Q: What chemical problem does this site on the bacterial PHA granule-associated protein pose for a binder?

A: The binder has to cover a long, mostly helical surface where leucines, alanines and other nonpolar residues are interspersed with glutamines and an aspartate. Burying nonpolar groups usually pays, whereas taking polar groups out of water costs energy unless they find new partners. The structures and binding outcomes here are computed predictions, so experiments might tell a different story.

Q: The target sequence is: MNMDVIKSFTEQMQGFAAPLTRYNQLLASNIEQLTRLQLASANAYAELGLNQLQAVSKVQDTQSLAALGTVQLETASQLSRQMLDDIQKLSALGQQFKEELDVLTADGIKKSTGKA

The starting minibinder, 94 residues long, is: MRRLRRRIRRDRRFVRDMKKIVKKAPPKGNLLVRMAARFLLFELELFELLLDIVEKILEKDGGDDDDDDEKKIEKILKNMFFIHKFLVFMVSRQ

Predicted complex (target, then binder):
């Protein structure tokens, strides 16, 4: 799948030398957005993990265990939301990239075929 | 006390089983799924550590304190069990 997509882009770039910069800018933008999503997700998981570690380290008796229980429920909820948000953002990014690529391909075909 | 110790034993077995399932998740899944799986493994390790701490606290207390406190702790552990089971299910389906 990824190799087929790369080959398709290469063939379009060879046939539409003028739009090569536009395709490269679109690819770079998508890679940047994906990278930023991954970094934000990693940071969110790291913050959750450190918060949990700190809370567990403070458990000394039944009362502090009860306090941890609330923290654990909140952390599990935040993990679930983080996973769902990541899936939704990745899906949205993929759809955005497809739409942008479709527009550039249509414009390139229109220019290349001389209004044919 | 006996109910709480039975809950702890069940939760230990659950944690061991869930770690095996999460470790068998495809290592080549997309990066976001792999990050979630790694965090879930960390969460399961913390849950196991917590069970050790709870068991040690109960051992020193001798189990002569308030039944209401023990019921609260058992409820907390039960909620944690169900939430982790759900999270493992979500990660394993990705």
């Amino acid at each position: 799948m990824n190799m087929d997509v790369i080959k398709s882009f290469t063939e379009q770039m060879q046939g539409f030398a003028a739009p090569l910069t536009r395709y490269n800018q679109l690819l770079a933008s998508n890679i940047e957005q994906l990278t930023r999503l991954q970094l934000a997700s990693a940071n969110a998981y790291a913050e959750l993990g450190l918060n949990q570690l700190q809370a567990v380290s403070k458990v000394q008796d039944t009362q502090s265990l009860a306090a941890l229980g609330t923290v654990q429920l909140e952390t599990a909820s935040q993990l679930s939301r983080q996973m769902l948000d990541d899936i939704q953002k990745l899906s949205a990014l993929g759809q955005q990239f497809k739409e942008e690529l479709d527009v550039l391909t249509a414009d390139g075909i229109k220019k290349s075929t001389g209004k044919a | 006390m006996r109910r709480l110790r039975r809950r702890i034993r069940r939760d230990r077995r659950f944690v061991r089983d869930m770690k095996k399932i999460v470790k068998k998740a495809p290592p080549k899944g997309n990066l976001l799924v792999r990050m979630a799986a790694r965090f879930l493994l960390f969460e399961l390790e913390l849950f196991e550590l917590l069970l050790d701490i709870v068991e040690k606290i109960l051992e020193k207390d001798g189990g002569d304190d308030d039944d209401d406190d023990e019921k609260k702790i058992e409820k907390i552990l039960k909620n944690m069990f169900f939430i982790h089971k759900f999270l493992v299910f979500m990660v394993s389906r990705q």

How do they meet?

A: The binder lays its second and third helices along the site. Each variant is compared with the working design, meaning the best one so far.

Q: What does Met90Glu do in the binder's third helix?

A: The modelled interaction gets stronger, and the change is kept. Methionine rests against target Met83, which glutamate only grazes, while binder Met80 gains contact with target Leu68. A charged side chain may suit this edge of the interface, but the contacts don't clearly explain the gain.

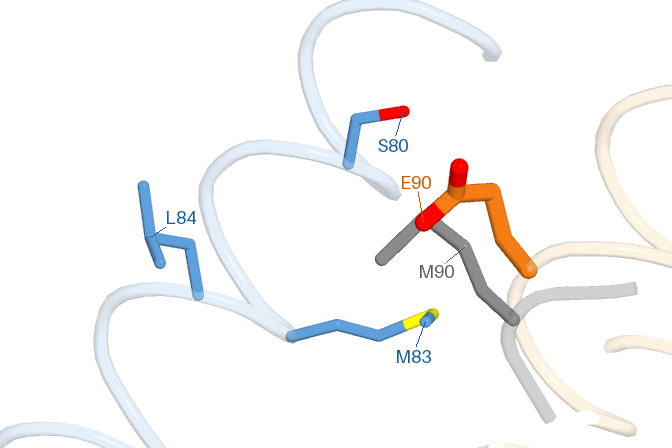
Met90Glu is shown near target Ser80, Met83 and Leu84, with the old side chain gray, the new one orange and target residues blue. These views use one predicted model apiece and draw its polar contacts as dashes; the text follows the consensus of the predictions, so the two can differ.

Q: And Leu32Ser, in the binder's second helix?

A: It ranks worse, so leucine stays. Leucine lies against target Leu37, Gln38, Asp86 and Leu90. Serine hydrogen-bonds to Gln38 and still meets Asp86, but reaches neither target leucine. The new bond probably cannot repay the lost nonpolar packing.

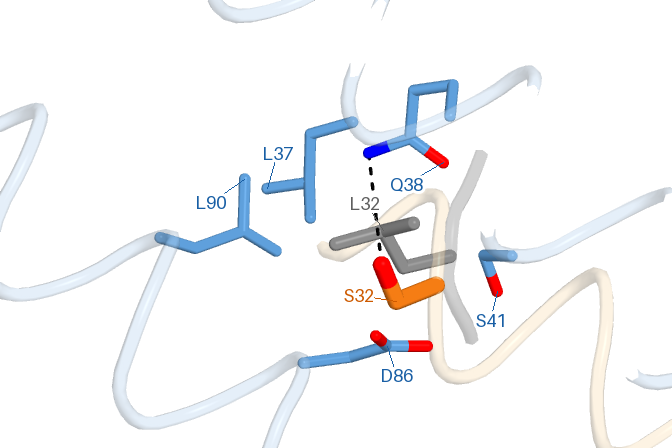
Leu32Ser is shown with target Leu37, Gln38, Asp86 and Leu90.

Q: What about Glu45Asp in the same helix?

A: The ranking hardly moves, and glutamate stays. The change shortens the side chain while preserving its charge, and neither version makes lasting contact with the target.

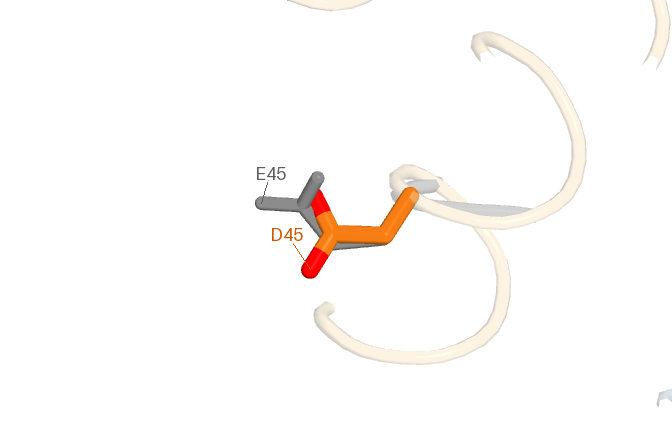
Glu45Asp is shown with no target residue near enough to draw.

Q: How does Leu50Ile fare?

A: It is favored by the calculation and joins the working design. On the second helix, leucine contacts target Val59, Leu65 and Leu68, whereas isoleucine contacts Val56 and Leu68. Binder Ile73 also gains target Thr62, although binder Phe39 loses target Gly49 and binder Leu46 loses target Leu53. Isoleucine is the same size but branches nearer the backbone, a shape that may fit this nonpolar patch better.

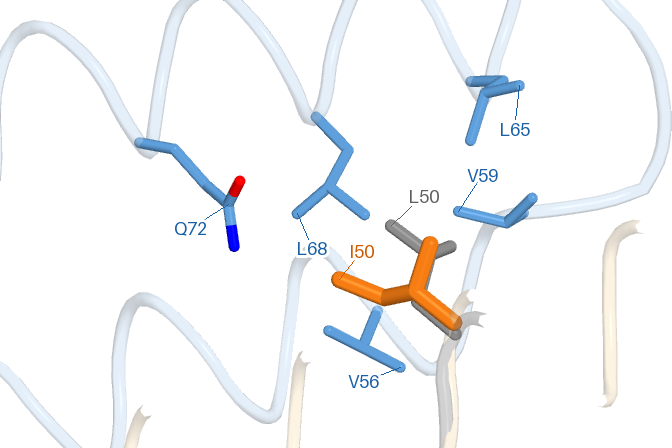
Leu50Ile appears among target Val56, Val59, Leu65 and Leu68.

Q: What happens next door with Leu49Val?

A: Predicted binding is about the same, so leucine remains. The shorter valine only brushes target Val56, which leucine sits firmly against, suggesting that this contact contributes little.

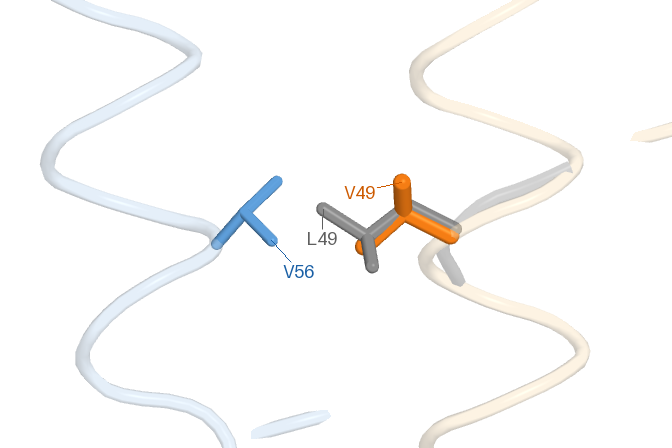
Leu49Val is drawn beside target Val56.

Q: And Ile73Leu, on the third helix?

A: This variant ranks level with the working design and is set aside. Isoleucine touches target Thr62 and Leu65, while leucine keeps only Thr62. Other binder residues still cover target Leu65, which may cushion the loss.

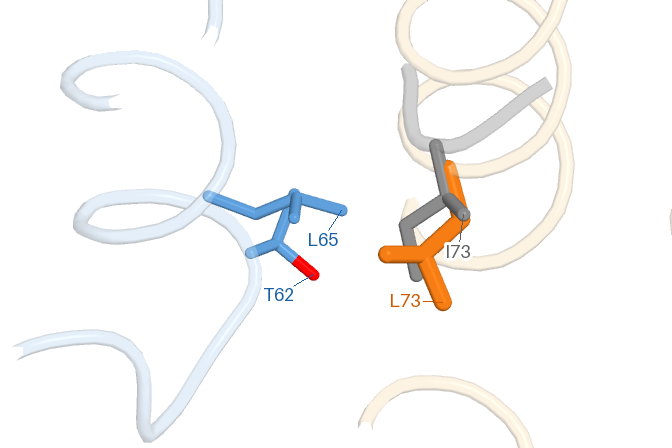
Ile73Leu is shown with target Thr62 and Leu65.

Q: What comes of Met35Gln on the second helix?

A: The calculation has no real preference, and methionine stays. It lies along target Gln38, Ser41, Ala42 and Tyr45. Glutamine keeps the packing against Ala42 and Tyr45 and hydrogen-bonds to the backbone of Gln38 and Ala42, while binder Gln94 picks up target Ile87. The new interactions may roughly offset the lost packing.

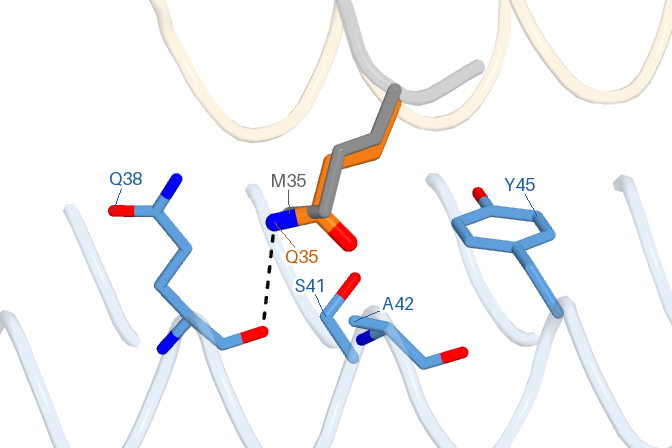
Met35Gln appears with target Gln38, Ser41, Ala42 and Tyr45.

Q: How about Asn30Ser, in the loop before that helix?

A: It makes little difference and is not kept. Both small polar side chains merely skim target Leu90.

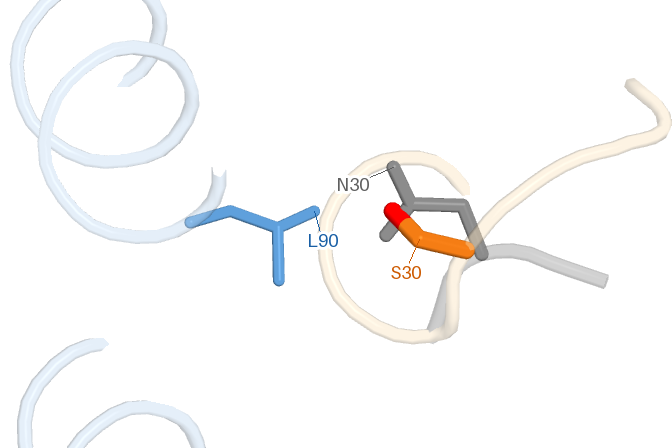
Asn30Ser is drawn near target Leu90.

Q: And Leu31Val?

A: The modelled interaction holds steady, and leucine stays. Near the start of the second helix, either side chain leans on target Gln38, so leucine's extra length seems unnecessary.

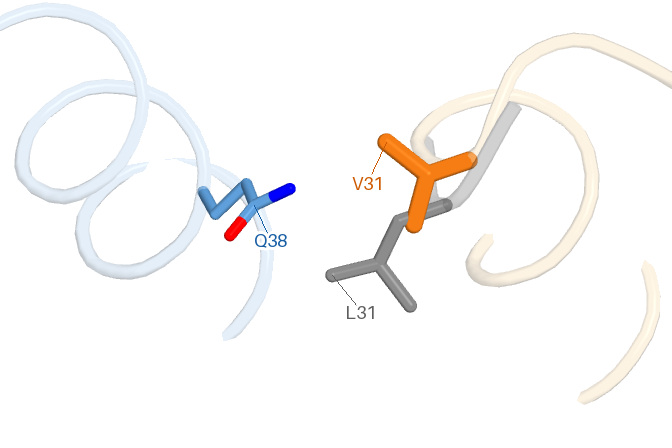
Leu31Val is shown beside target Gln38.

Q: What does Leu87Met do on the third helix?

A: It gives a better predicted binder and is carried forward. Both residues contact target Ala76 and Leu79. Elsewhere, binder Phe39 regains target Gly49 and binder Leu46 regains target Leu53, while binder Glu43 loses its hydrogen bond to target Gln52. The flexible, unbranched methionine may let the helices settle more snugly onto the target.

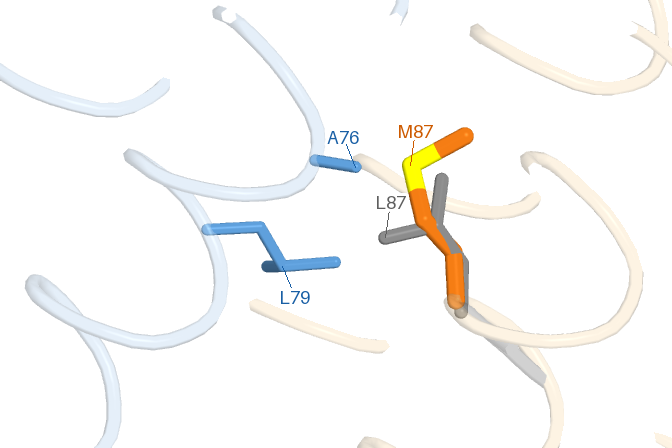
Leu87Met appears with target Ala76 and Leu79.

Q: What about Leu32Asp?

A: It is disfavored by the calculation and dropped. Aspartate gives up leucine's contacts with target Leu37, Gln38 and Leu90, and puts a negative charge against target Asp86. Binder Met35 also loses target Gln38 and Ser41. Repulsion may contribute, but lost nonpolar packing is the likely cause shared with the serine variant.

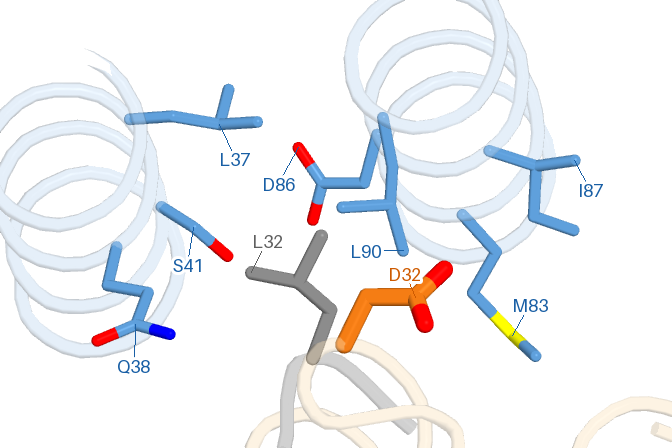
Leu32Asp is shown among target Leu37, Gln38, Asp86 and Leu90.

Q: How does Asn79Phe fare on the third helix?

A: It ranks about the same and is left out. Asparagine has no stable target partner, whereas the phenylalanine ring reaches target Gly69 and Leu73. Binder Phe39 loses target Gly49, however, so added coverage in one place may be offset in another.

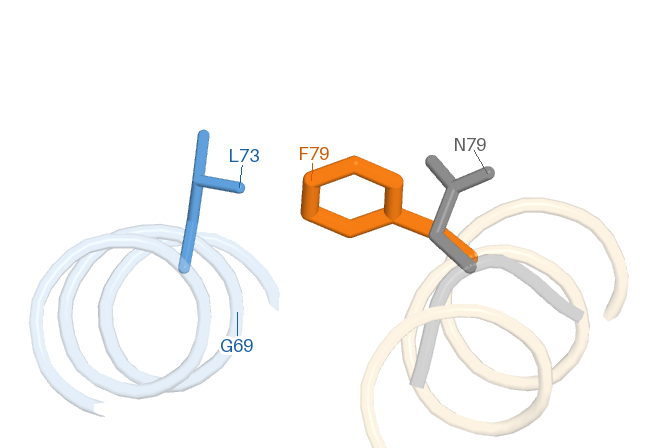
Asn79Phe is drawn with target Gly69 and Leu73.

Q: And Glu48Leu on the second helix?

A: Predicted binding is essentially unchanged, so glutamate remains. Neither residue steadily engages the target, leaving the added nonpolar surface without a partner there. Binder Leu46 loses target Leu53 at no evident cost.

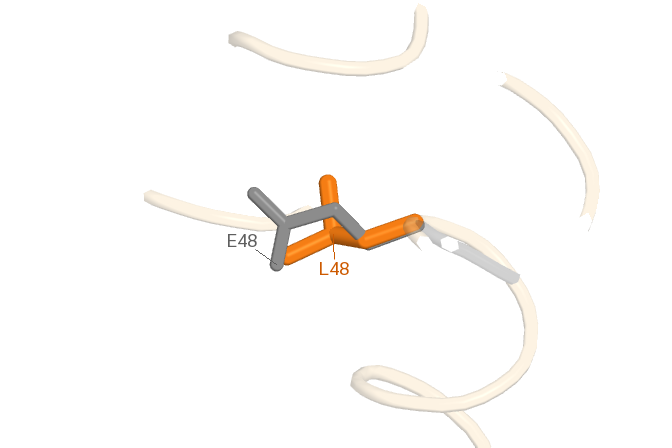
Glu48Leu appears with no target residue within drawing range.

Q: What does Leu41Ile do?

A: The two designs are comparable by the score, and leucine stays. This second-helix position makes no persistent target contact with either residue, so moving the branch presumably leaves the interface alone.

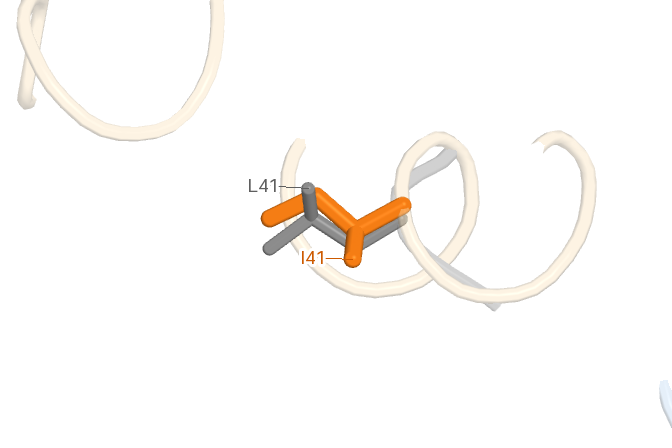
Leu41Ile is drawn without target residues, as none is close enough.

Q: What about Ile53Phe, further along that helix?

A: It is roughly a tie, and the change is not adopted. The ring keeps isoleucine's contact with target Val59 and adds Gln60, while binder Ile50 also reaches Val59. But binder Leu49, Val54 and Ile57 lose target Val56, Leu65 and Gln60, respectively. The extra bulk seems only to redistribute the packing.

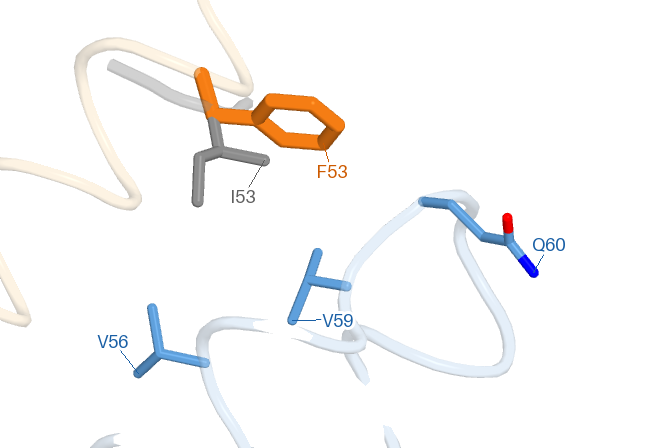
Ile53Phe is shown with target Val56, Val59 and Gln60.

Q: And Ile50Tyr?

A: The modelled interaction gets far weaker, so isoleucine stays. Tyrosine keeps target Leu68 and trades Val56 for Leu65, hydrogen-bonding to that residue's backbone. Binder Glu43 also recovers its bond to target Gln52. Yet binder Phe39, Ile57 and Met80 lose target Gly49, Gln60 and Leu65, respectively. A large ring with a polar tip probably disrupts a spot that accommodates leucine or isoleucine.

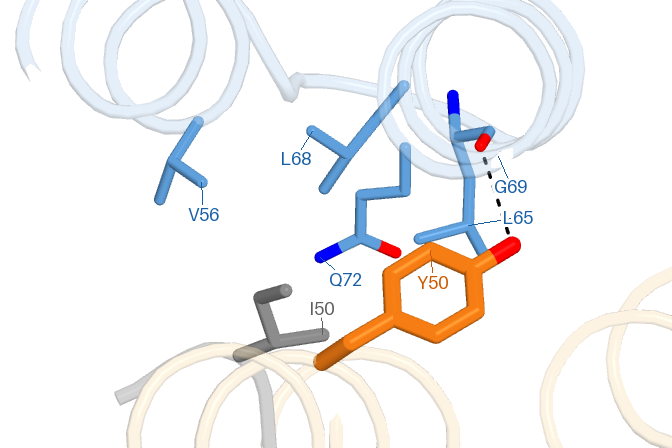
Ile50Tyr appears among target Val56, Leu65, Leu68 and Gly69.

Q: How does Ile76Phe do on the third helix?

A: It is neither favored nor disfavored, and is not kept. Isoleucine meets target Leu65 and Ala66, while phenylalanine meets Leu65, Leu68 and Gly69. Distant contacts shift both ways: binder Phe42 gains target Leu53, for example, but binder Ala36 loses target Tyr45. These exchanges appear to cancel.

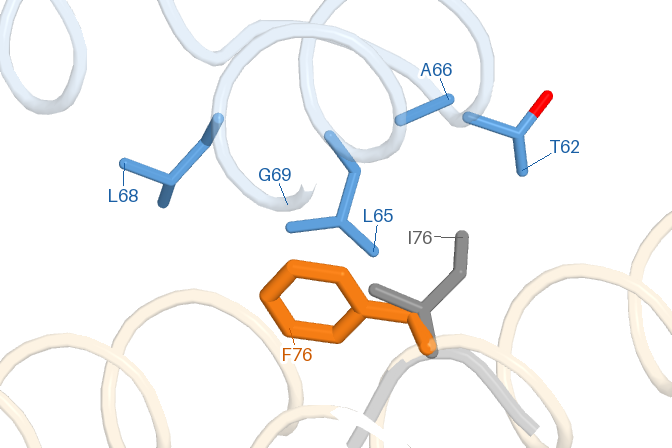
Ile76Phe is drawn with target Leu65, Ala66, Leu68 and Gly69.

Q: What comes of Leu46Ile, midway along the second helix?

A: The ranking is similar, and leucine remains. It nestles against target Gln52, Leu53 and Val56, which isoleucine only grazes. Binder Phe39 and Ile50 also lose target Gly49 and Val56, respectively. Binder Phe42 picks up target Leu53, perhaps compensating, though the contacts don't fully explain the tolerance.

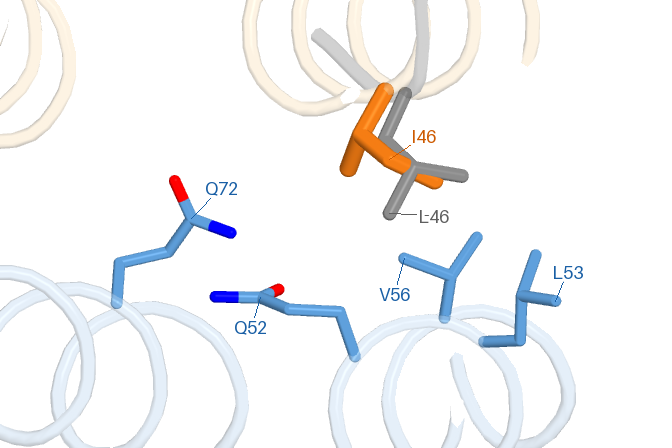
Leu46Ile is shown with target Gln52, Leu53, Val56 and Gln72.

Q: And Gln94Leu, at the binder's C-terminus?

A: Predicted binding barely shifts, so glutamine stays. Either residue rests on target Met83. Binder Glu90 gains contact with Met83 too, and binder Glu43 bonds to target Gln52, but the second helix gives up some packing on target Tyr45, Gly49 and Leu53. The gains and losses seem to balance.

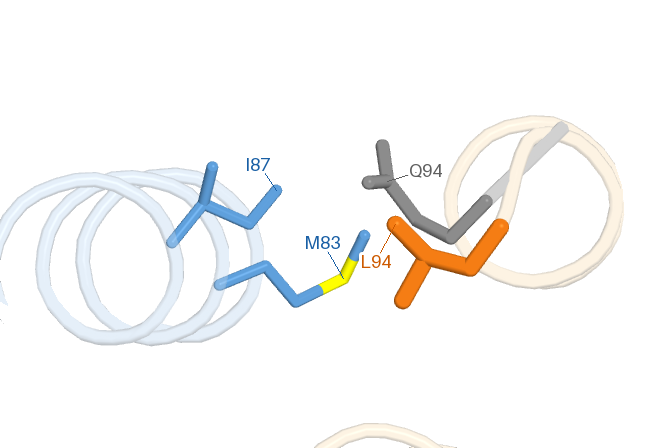
Gln94Leu appears near target Met83 and Ile87.

Q: Which design is best overall?

A: The one combining Met90Glu, Leu50Ile and Leu87Met ranks far better than the start, and its interface is predicted with confidence. Its sequence is: MRRLRRRIRRDRRFVRDMKKIVKKAPPKGNLLVRMAARFLLFELELFELILDIVEKILEKDGGDDDDDDEKKIEKILKNMFFIHKFMVFEVSRQ

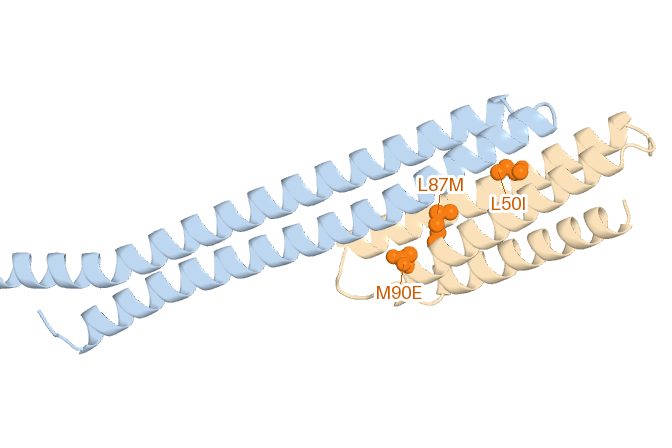
The final complex is shown with the target pale blue, the binder pale orange and the side chains that differ from the start as orange spheres.

Q: What does this target want from a binder?

A: The predictions favor a long nonpolar face built from two helices. At one end, binder Leu32 bridges target Leu37 and Leu90. Toward the other, binder position 50 suits a compact aliphatic residue, with isoleucine the best of those tried, against target Val56 and Leu68. Flexible methionine is preferred at binder position 87, over target Ala76 and Leu79, and glutamate beats methionine at the binder's peripheral position 90. Binder Phe39 and Met80 also pack broadly, though no variant tests them.

The calculation disfavors serine or aspartate at binder position 32 and, most strongly, tyrosine at 50. New hydrogen bonds rescue neither the serine nor the tyrosine. Phenylalanine at binder positions 53, 76 or 79 is tolerated without benefit, as are the changes away from the interface, so the predictions seem to reward well-fitted side chains more than extra nonpolar bulk.